An exposed tyrosine near the C-terminus, accompanied by a cluster of basic side chains, marks the site studied on the bacterial addiction module antitoxin RelB. All structures and outcomes here were computed, and none was confirmed by experiment.

Target sequence: MGQKGKLNIKYHPKVKSEDIPRLSSNIAVRIENAIRNRLMVNPIKYGFYLRGTLSGYRKLRVGDWRIIYRIVDKEIRIIAIGNRKDVYKFANIRK

Starting 63-residue minibinder: WENLEDALRELFKSLSPEEIAAAERDDLEDLLAESRLGAQDAREDEEIIAKIDREEKKKKKKQ

Predicted complex (target, then binder):
């Protein structure tokens, strides 16, 4: 455990109940690596800001998959993880 | 809202070192391509989001 402040990551209950079970083992490893090595390191640098109905949220690209999140104070809140074709719909419903 | 590590750790418990190494190679390749392909993917994703935004506005008007 680091002594410096670690960004606190939370995720929507449906990420656990719906999104993560859809991931294959390969994608799950890649998603965790992206969270640990990109999102937790610099969530502003590595993610892209979203517009329109998802204004205020950002995406992180992992191949054809996306992690949709926003930053609230010092907390990263992941609202959806999914294939690019579906994930924005999931995020829009959950917001 | 829930902590992320517990959910992902469950998935990792059943993976072989070879499966993990393969995924890490794929992730590295994706990161190396990120600067070249990120703008293209962003434009395509913006079209998907714009479509959702238009459909959401239609539903609100009909309700």
């Amino acid at each position: 455990m680091g002594q410096k402040g670690k960004l606190n990551i939370k995720y929507h209950p449906k990420v656990k109940s719906e999104d993560i079970p859809r991931l294959s083992s390969n994608i799950a490893v890649r998603i965790e690596n992206a969270i640990r090595n990109r999102l937790m390191v610099n969530p502003i640098k590595y993610g892209f800001y979203l517009r329109g109905t998802l204004s205020g949220y950002r995406k992180l690209r992992v191949g054809d998959w996306r992690i949709i999140y926003r930053i609230v104070d010092k907390e990263i809140r992941i609202i959806a993880i999914g294939n690019r074709k579906d994930v924005y719909k999931f995020a829009n419903i959950r917001k | 809202w829930e902590n992320l590590e517990d959910a992902l750790r469950e998935l990792f418990k059943s993976l072989s070192p070879e499966e993990i190494a393969a995924a890490e190679r794929d992730d590295l390749e994706d990161l190396l391509a990120e600067s070249r392909l990120g703008a293209q993917d962003a434009r395509e994703d913006e079209e998907i989001i714009a479509k959702i935004d238009r459909e959401e506005k239609k539903k609100k008007k009909k309700q």

The binder's first helix lay along a largely nonpolar target surface that includes Tyr11, Ile20 and Ala28. Its second helix presented acidic side chains to target Arg30, Lys59, Arg61, Arg66 and Arg84, then packed around the exposed tyrosine, Tyr88.

## Round 1: F12A

F12A left the modelled interaction essentially unchanged and was not retained. Binder Phe12 had rested against target Val29 and Glu32. The result suggested that the ring contributed little at this stage, although the alanine variant could not be placed reliably.

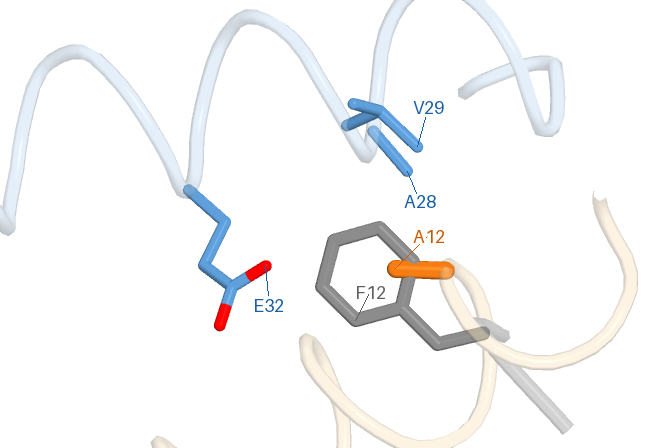
F12A beside target Ala28, Val29 and Glu32, with the old side chain gray, the new one orange and target residues blue. Throughout, dashed lines are the polar contacts of just the one model drawn; the text goes by what most predictions agree on, which may be fewer bonds.

## Round 2: I49F + D53K

With I49F + D53K, the modelled interaction became weaker. Binder Ile49 had touched target Tyr88, and binder Asp53 had touched target Thr53. The variant's pose was uncertain, and either the bulkier ring or the added positive charge near a basic surface could have been responsible.

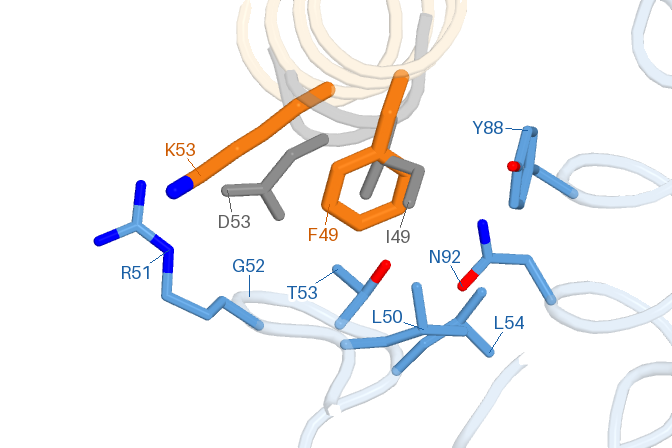
I49F + D53K with nearby target residues, including Arg51, Thr53 and Tyr88.

## Round 3: E5Q

E5Q made no appreciable difference to the modelled interaction and was set aside. Binder Glu5 had formed a salt bridge with target Lys6, whereas the neutral glutamine only grazed target Tyr11, Ile35 and Met40. Binder Glu34 also lost its bridge to target Arg61, so neither ion pair appeared essential here.

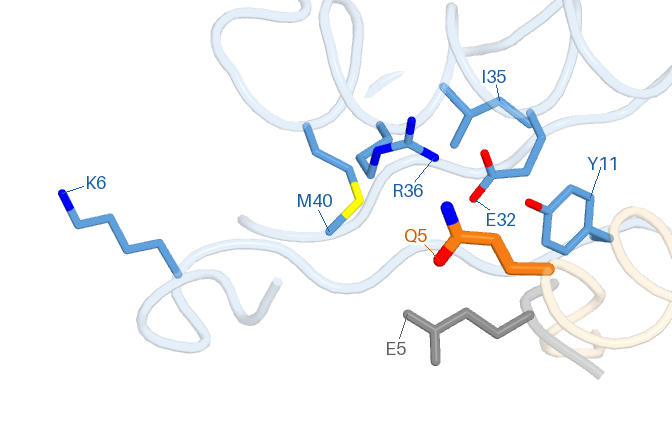
E5Q among target Lys6, Tyr11, Ile35 and Met40.

## Round 4: L15Q

The modelled interaction held steady after L15Q, so the starting design remained the running best. Binder Leu15 had leaned on target Ser25, while glutamine found no consistent partner. Gains and losses elsewhere may have balanced, including a new backbone hydrogen bond from binder Leu4 to target Ile9 and a broken salt bridge from binder Glu2 to target Lys16.

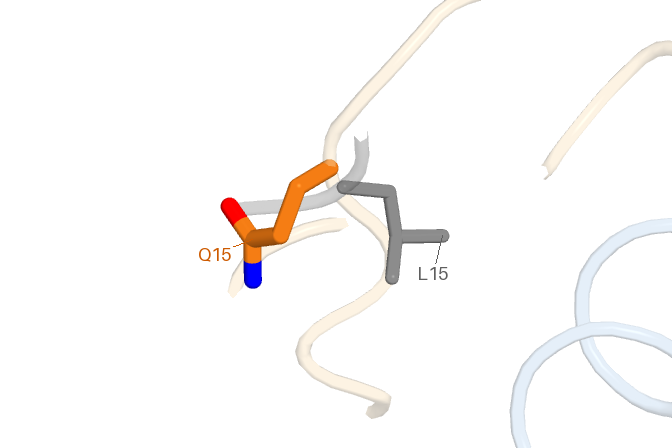
L15Q, with the old binder laid onto the new pose and no target residue close enough to draw.

## Round 5: W1Q

W1Q made the modelled interaction far stronger and became the running best. Binder Trp1 had packed against target residues including Lys10, Tyr11 and Ile78, yet glutamine made no lasting contact. Binder Glu2 lost its backbone pairing with target Tyr11, while binder Leu8 gained packing against target Ile20 and Ala28. Removing the bulky indole may have let the first helix settle more favorably on the nonpolar surface.

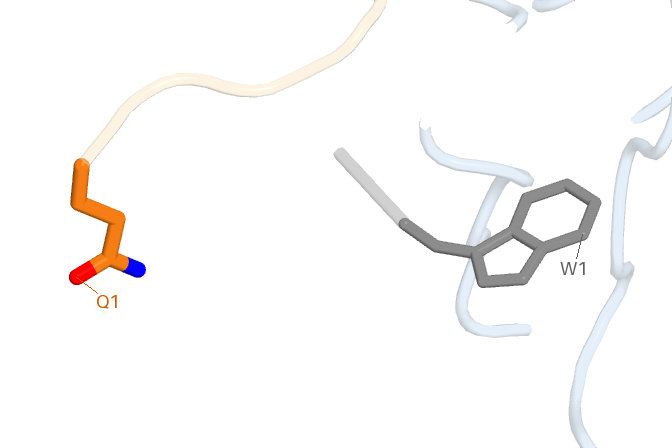
W1Q, with the old binder superposed on the new pose and no target residue within drawing range.

## Round 6: F12W + D45L

F12W + D45L produced a far weaker modelled interaction, with no dependable pose. Binder Phe12 had covered target Ala28, Val29 and Glu32. Binder Asp45 had formed salt bridges with target Lys59, Arg66 and Arg84 and a hydrogen bond with target Tyr88. Leucine's side chain can supply none of these bonds, a plausible cause of the decline, but crowding by tryptophan could not be excluded.

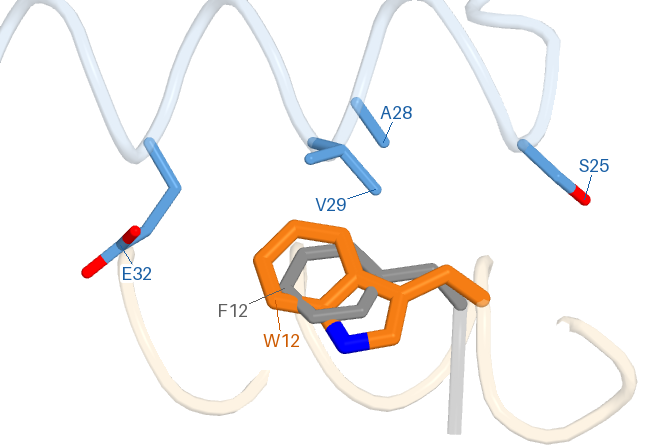
F12W next to target Ser25, Ala28, Val29 and Glu32.

## Round 7: E5R

After E5R the modelled interaction was about as strong as before, and the running best stood. Binder Glu5 had sat near the like charge of target Glu32. Arginine made a salt bridge there and packed against target Ile35, but it also approached positively charged target Arg36, perhaps exchanging one repulsion for another.

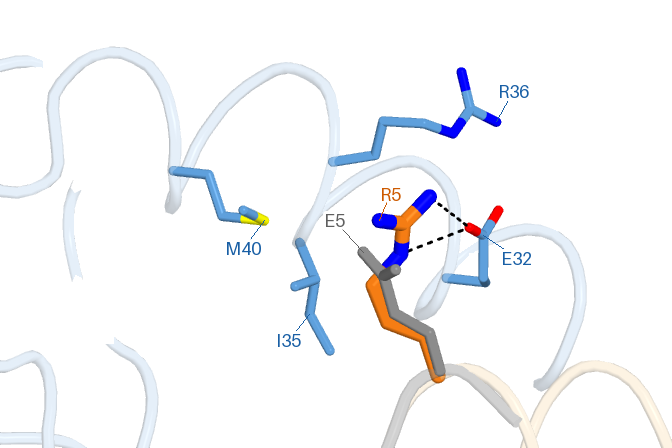
E5R with target Glu32, Ile35, Arg36 and Met40.

## Round 8: D30K + D41L

D30K + D41L sharply weakened the modelled interaction. Binder Asp30 had paired with target Arg30 and Arg61, and binder Asp41 with target Arg61 and Arg66. Reversing one charge and removing the other probably spoiled the match to this basic patch, although the new pose was unreliable and the two effects were not separated.

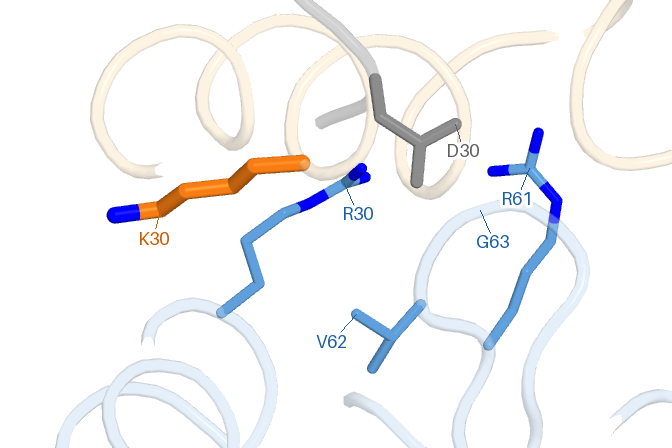
D30K, with the variant laid onto the earlier pose, near target Arg30, Arg61, Val62 and Gly63.

## Round 9: L11F + E34Q

Under L11F + E34Q, the modelled interaction became much weaker. Binder Leu11 had nestled among target Ile20, Leu23 and Ala28, while binder Glu34 had paired with target Arg61. An oversized ring, the lost charge or both could explain the result, but no trustworthy pose was available to distinguish them.

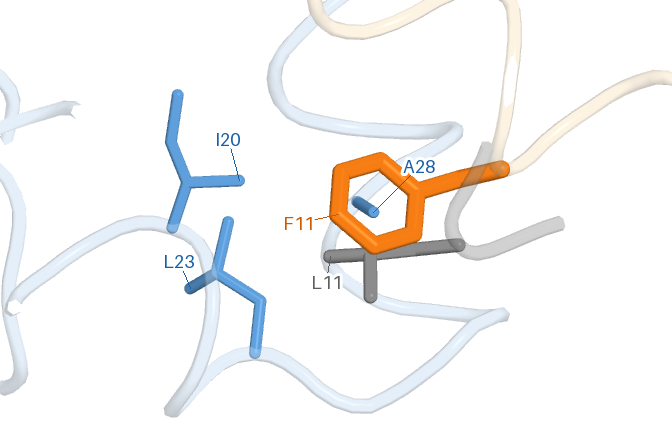
L11F against target Ile20, Leu23 and Ala28.

## Round 10: A7W

A7W greatly weakened the modelled interaction. Binder Ala7 had only brushed target Lys16 and Ile20. The tryptophan variant could not be positioned with confidence, and its rigid indole may have exceeded the available space.

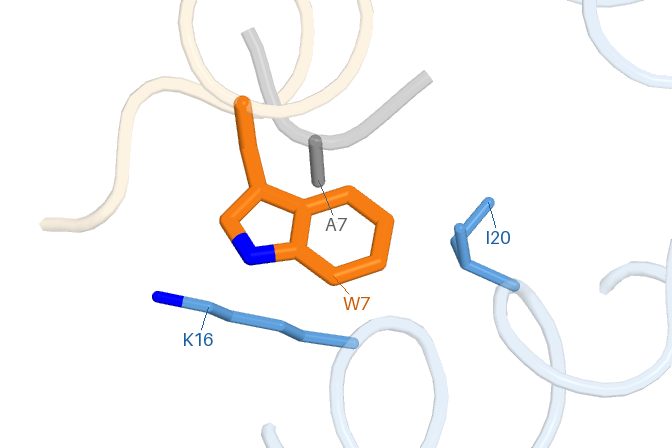
A7W beside target Lys16 and Ile20.

## Round 11: A7L

A7L strengthened the modelled interaction and joined W1Q in the running best. Where alanine had scarcely reached the target, leucine packed against target Tyr11 and Lys16. Binder Gln1 and Glu2 also gained hydrogen bonds to that tyrosine. Leucine apparently filled a gap that was too large for alanine and too small for tryptophan.

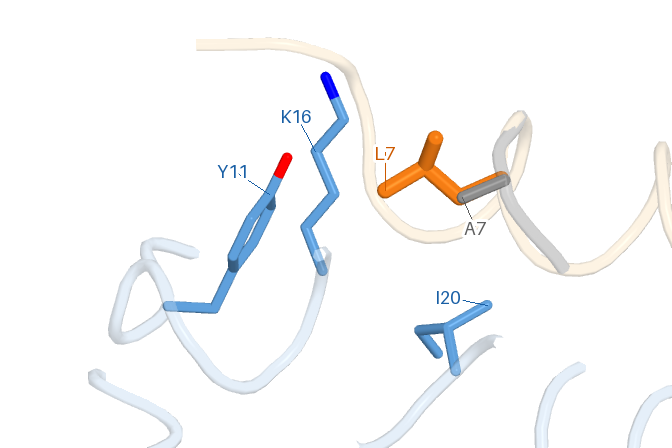
A7L with target Tyr11, Lys16 and Ile20.

## Round 12: I48V

I48V had little effect on the modelled interaction and was not carried forward. Both isoleucine and valine packed against target Tyr88, suggesting that this contact did not need the extra carbon.

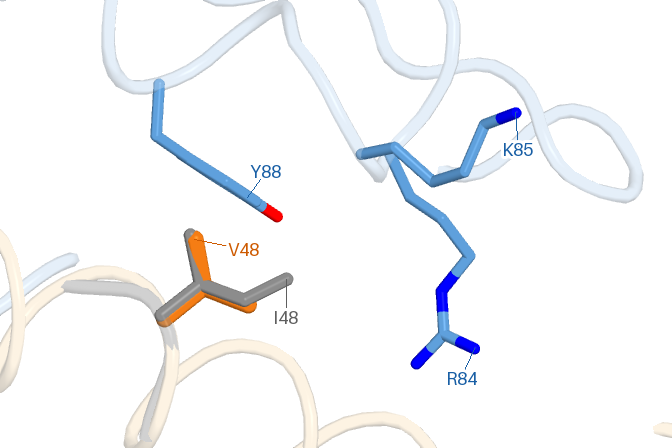
I48V near target Arg84, Lys85 and Tyr88.

## Round 13: L11I

L11I left the modelled interaction far weaker and the pose uncertain. Binder Leu11 had contacted target Ile20, Leu23 and Ala28, with its backbone hydrogen-bonded to target Ser25. Isoleucine is the same size but branches closer to the backbone and favors helices less, so shape seemed to matter beyond hydrophobicity alone.

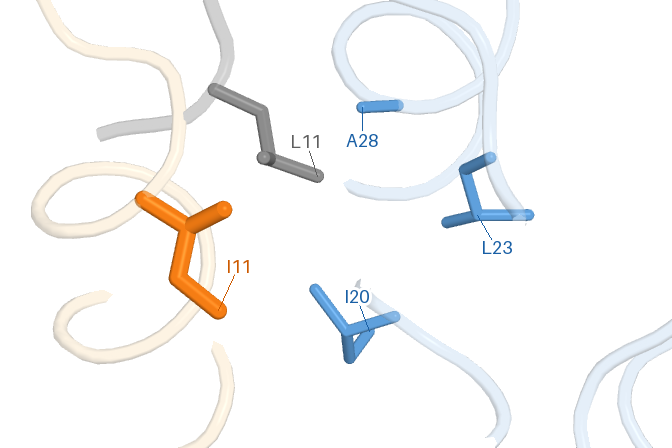
L11I among target Ile20, Leu23 and Ala28.

## Round 14: L8W

L8W gave a weaker modelled interaction. Tryptophan touched the same target residues as leucine, namely Ile20, Ala28, Ile31 and Glu32, but binder Gln1 and Glu2 lost their hydrogen bonds to target Tyr11. The larger ring may have been accommodated at the cost of shifting the binder's N-terminus.

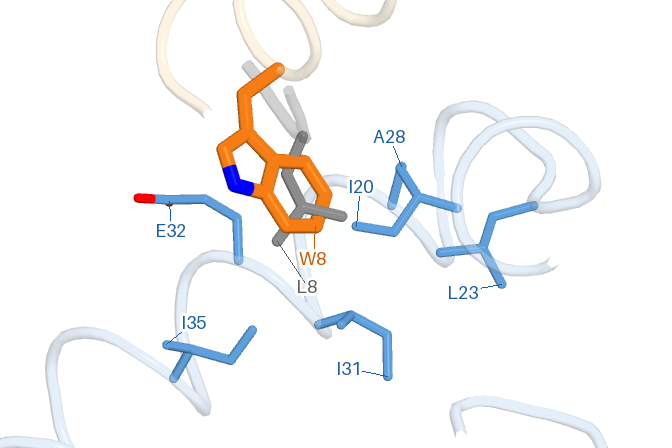
L8W facing target Ile20, Ala28, Ile31 and Glu32.

## Round 15: E2P

With E2P, the modelled interaction stayed level, and the substitution was not kept. Proline preserved the backbone hydrogen bond to target Tyr11 and the packing against target Lys16. It could not reproduce glutamate's salt bridge to that lysine, which therefore appeared dispensable.

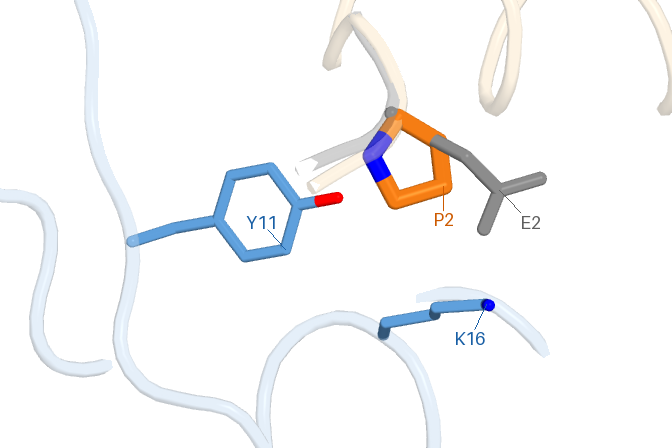
E2P alongside target Tyr11 and Lys16.

## Round 16: E24F + E56K

E24F + E56K weakened the modelled interaction. Binder Phe24 packed against target Val29 and Asn33, which glutamate had hardly reached. At binder position 56, however, a hydrogen bond to target Asn92 gave way to a lysine close to target Lys95. Repulsion may have outweighed the added packing, though neither substitution was tested alone.

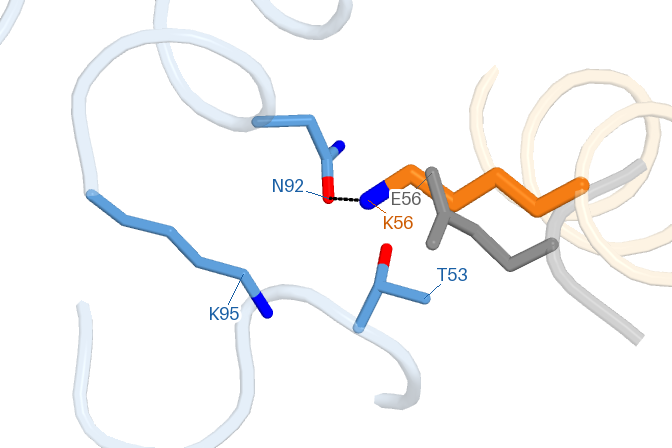
E56K with target Thr53, Asn92 and Lys95.

## Round 17: L4I

Following L4I, the modelled interaction lost strength. Isoleucine kept leucine's contacts with target Tyr11 and Ile20 but no longer reached target Ile35. The hydrogen bonds from binder Gln1 and Glu2 to target Tyr11 also disappeared, suggesting that the altered branching disturbed the seating of this helix end.

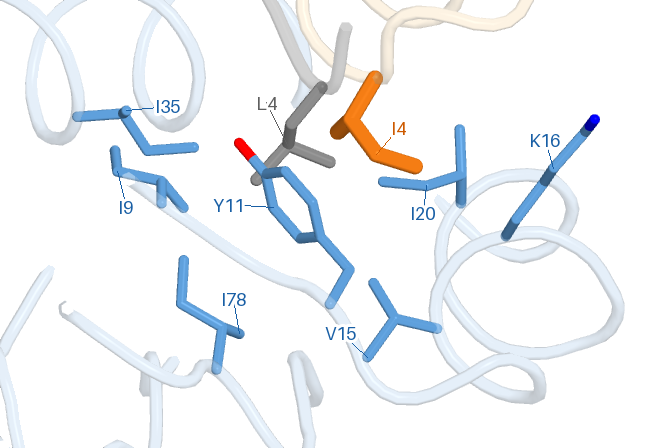
L4I surrounded by target residues including Tyr11, Ile20 and Ile35.

## Round 18: D27S + L37Y

D27S + L37Y yielded a stronger modelled interaction and became the running best. Binder Ser27 touched target Asn33 in place of aspartate's salt bridge to target Arg30, while neither side chain at binder position 37 made steady contact. Elsewhere, binder Asp26, Asp30 and Glu34 gained contacts with target Asn26, Val62 and Phe48, respectively. The second helix may have seated better, but neither substitution could be credited individually.

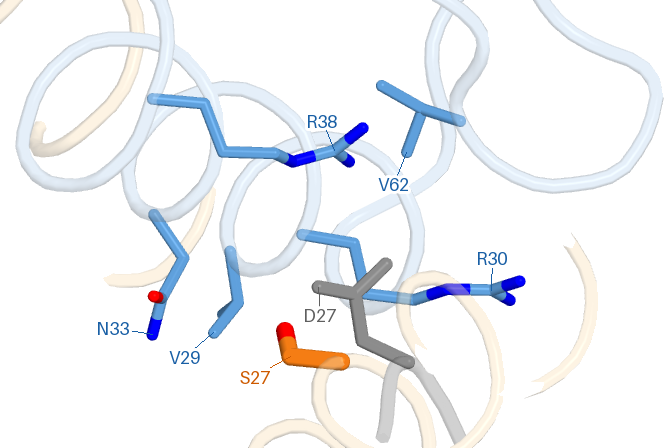
D27S near target Arg30, Asn33 and Val62.

## The resulting design and the target's preferences

The best design overall carried W1Q + A7L + D27S + L37Y, and its modelled interaction was far stronger than that of the starting design, with a confidently predicted interface.

Final sequence: QENLEDLLRELFKSLSPEEIAAAERDSLEDLLAESRYGAQDAREDEEIIAKIDREEKKKKKKQ

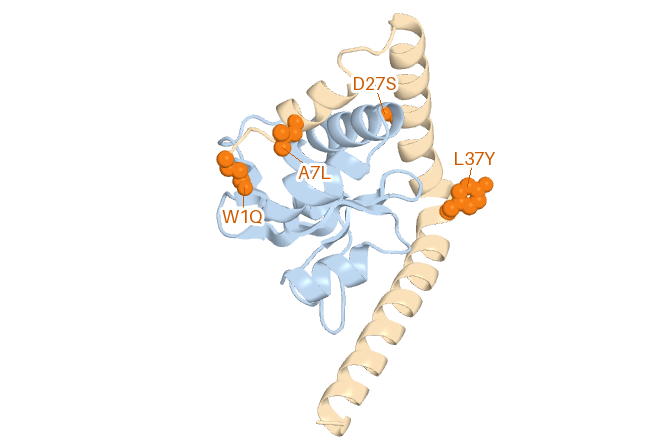
The final complex, with the target pale blue, the binder pale orange and side chains that differ from the start as orange spheres.

On the first helix, the predictions favored leucines at binder positions 4, 7, 8 and 11, against the target surface around Tyr11, Ile20 and Ala28. Glutamine was preferred to tryptophan at position 1, while binder positions 2, 5, 12 and 15 tolerated the single substitutions tried.

On the second helix, the favored designs kept binder Asp30, Glu34, Asp41 and Asp45 opposite the target's basic cluster, and aliphatic side chains such as binder Ile49 against target Tyr88. Support for these residues, as for binder Ser27 and Tyr37, came from paired substitutions and was less specific.

The predictions argued against tryptophan at binder positions 7 and 8, isoleucine at 4 and 11 and, more tentatively, lysine in place of the acidic residues at 30, 53 and 56. Overall, they favored closely fitting leucines on one helix and well-placed carboxylates on the other.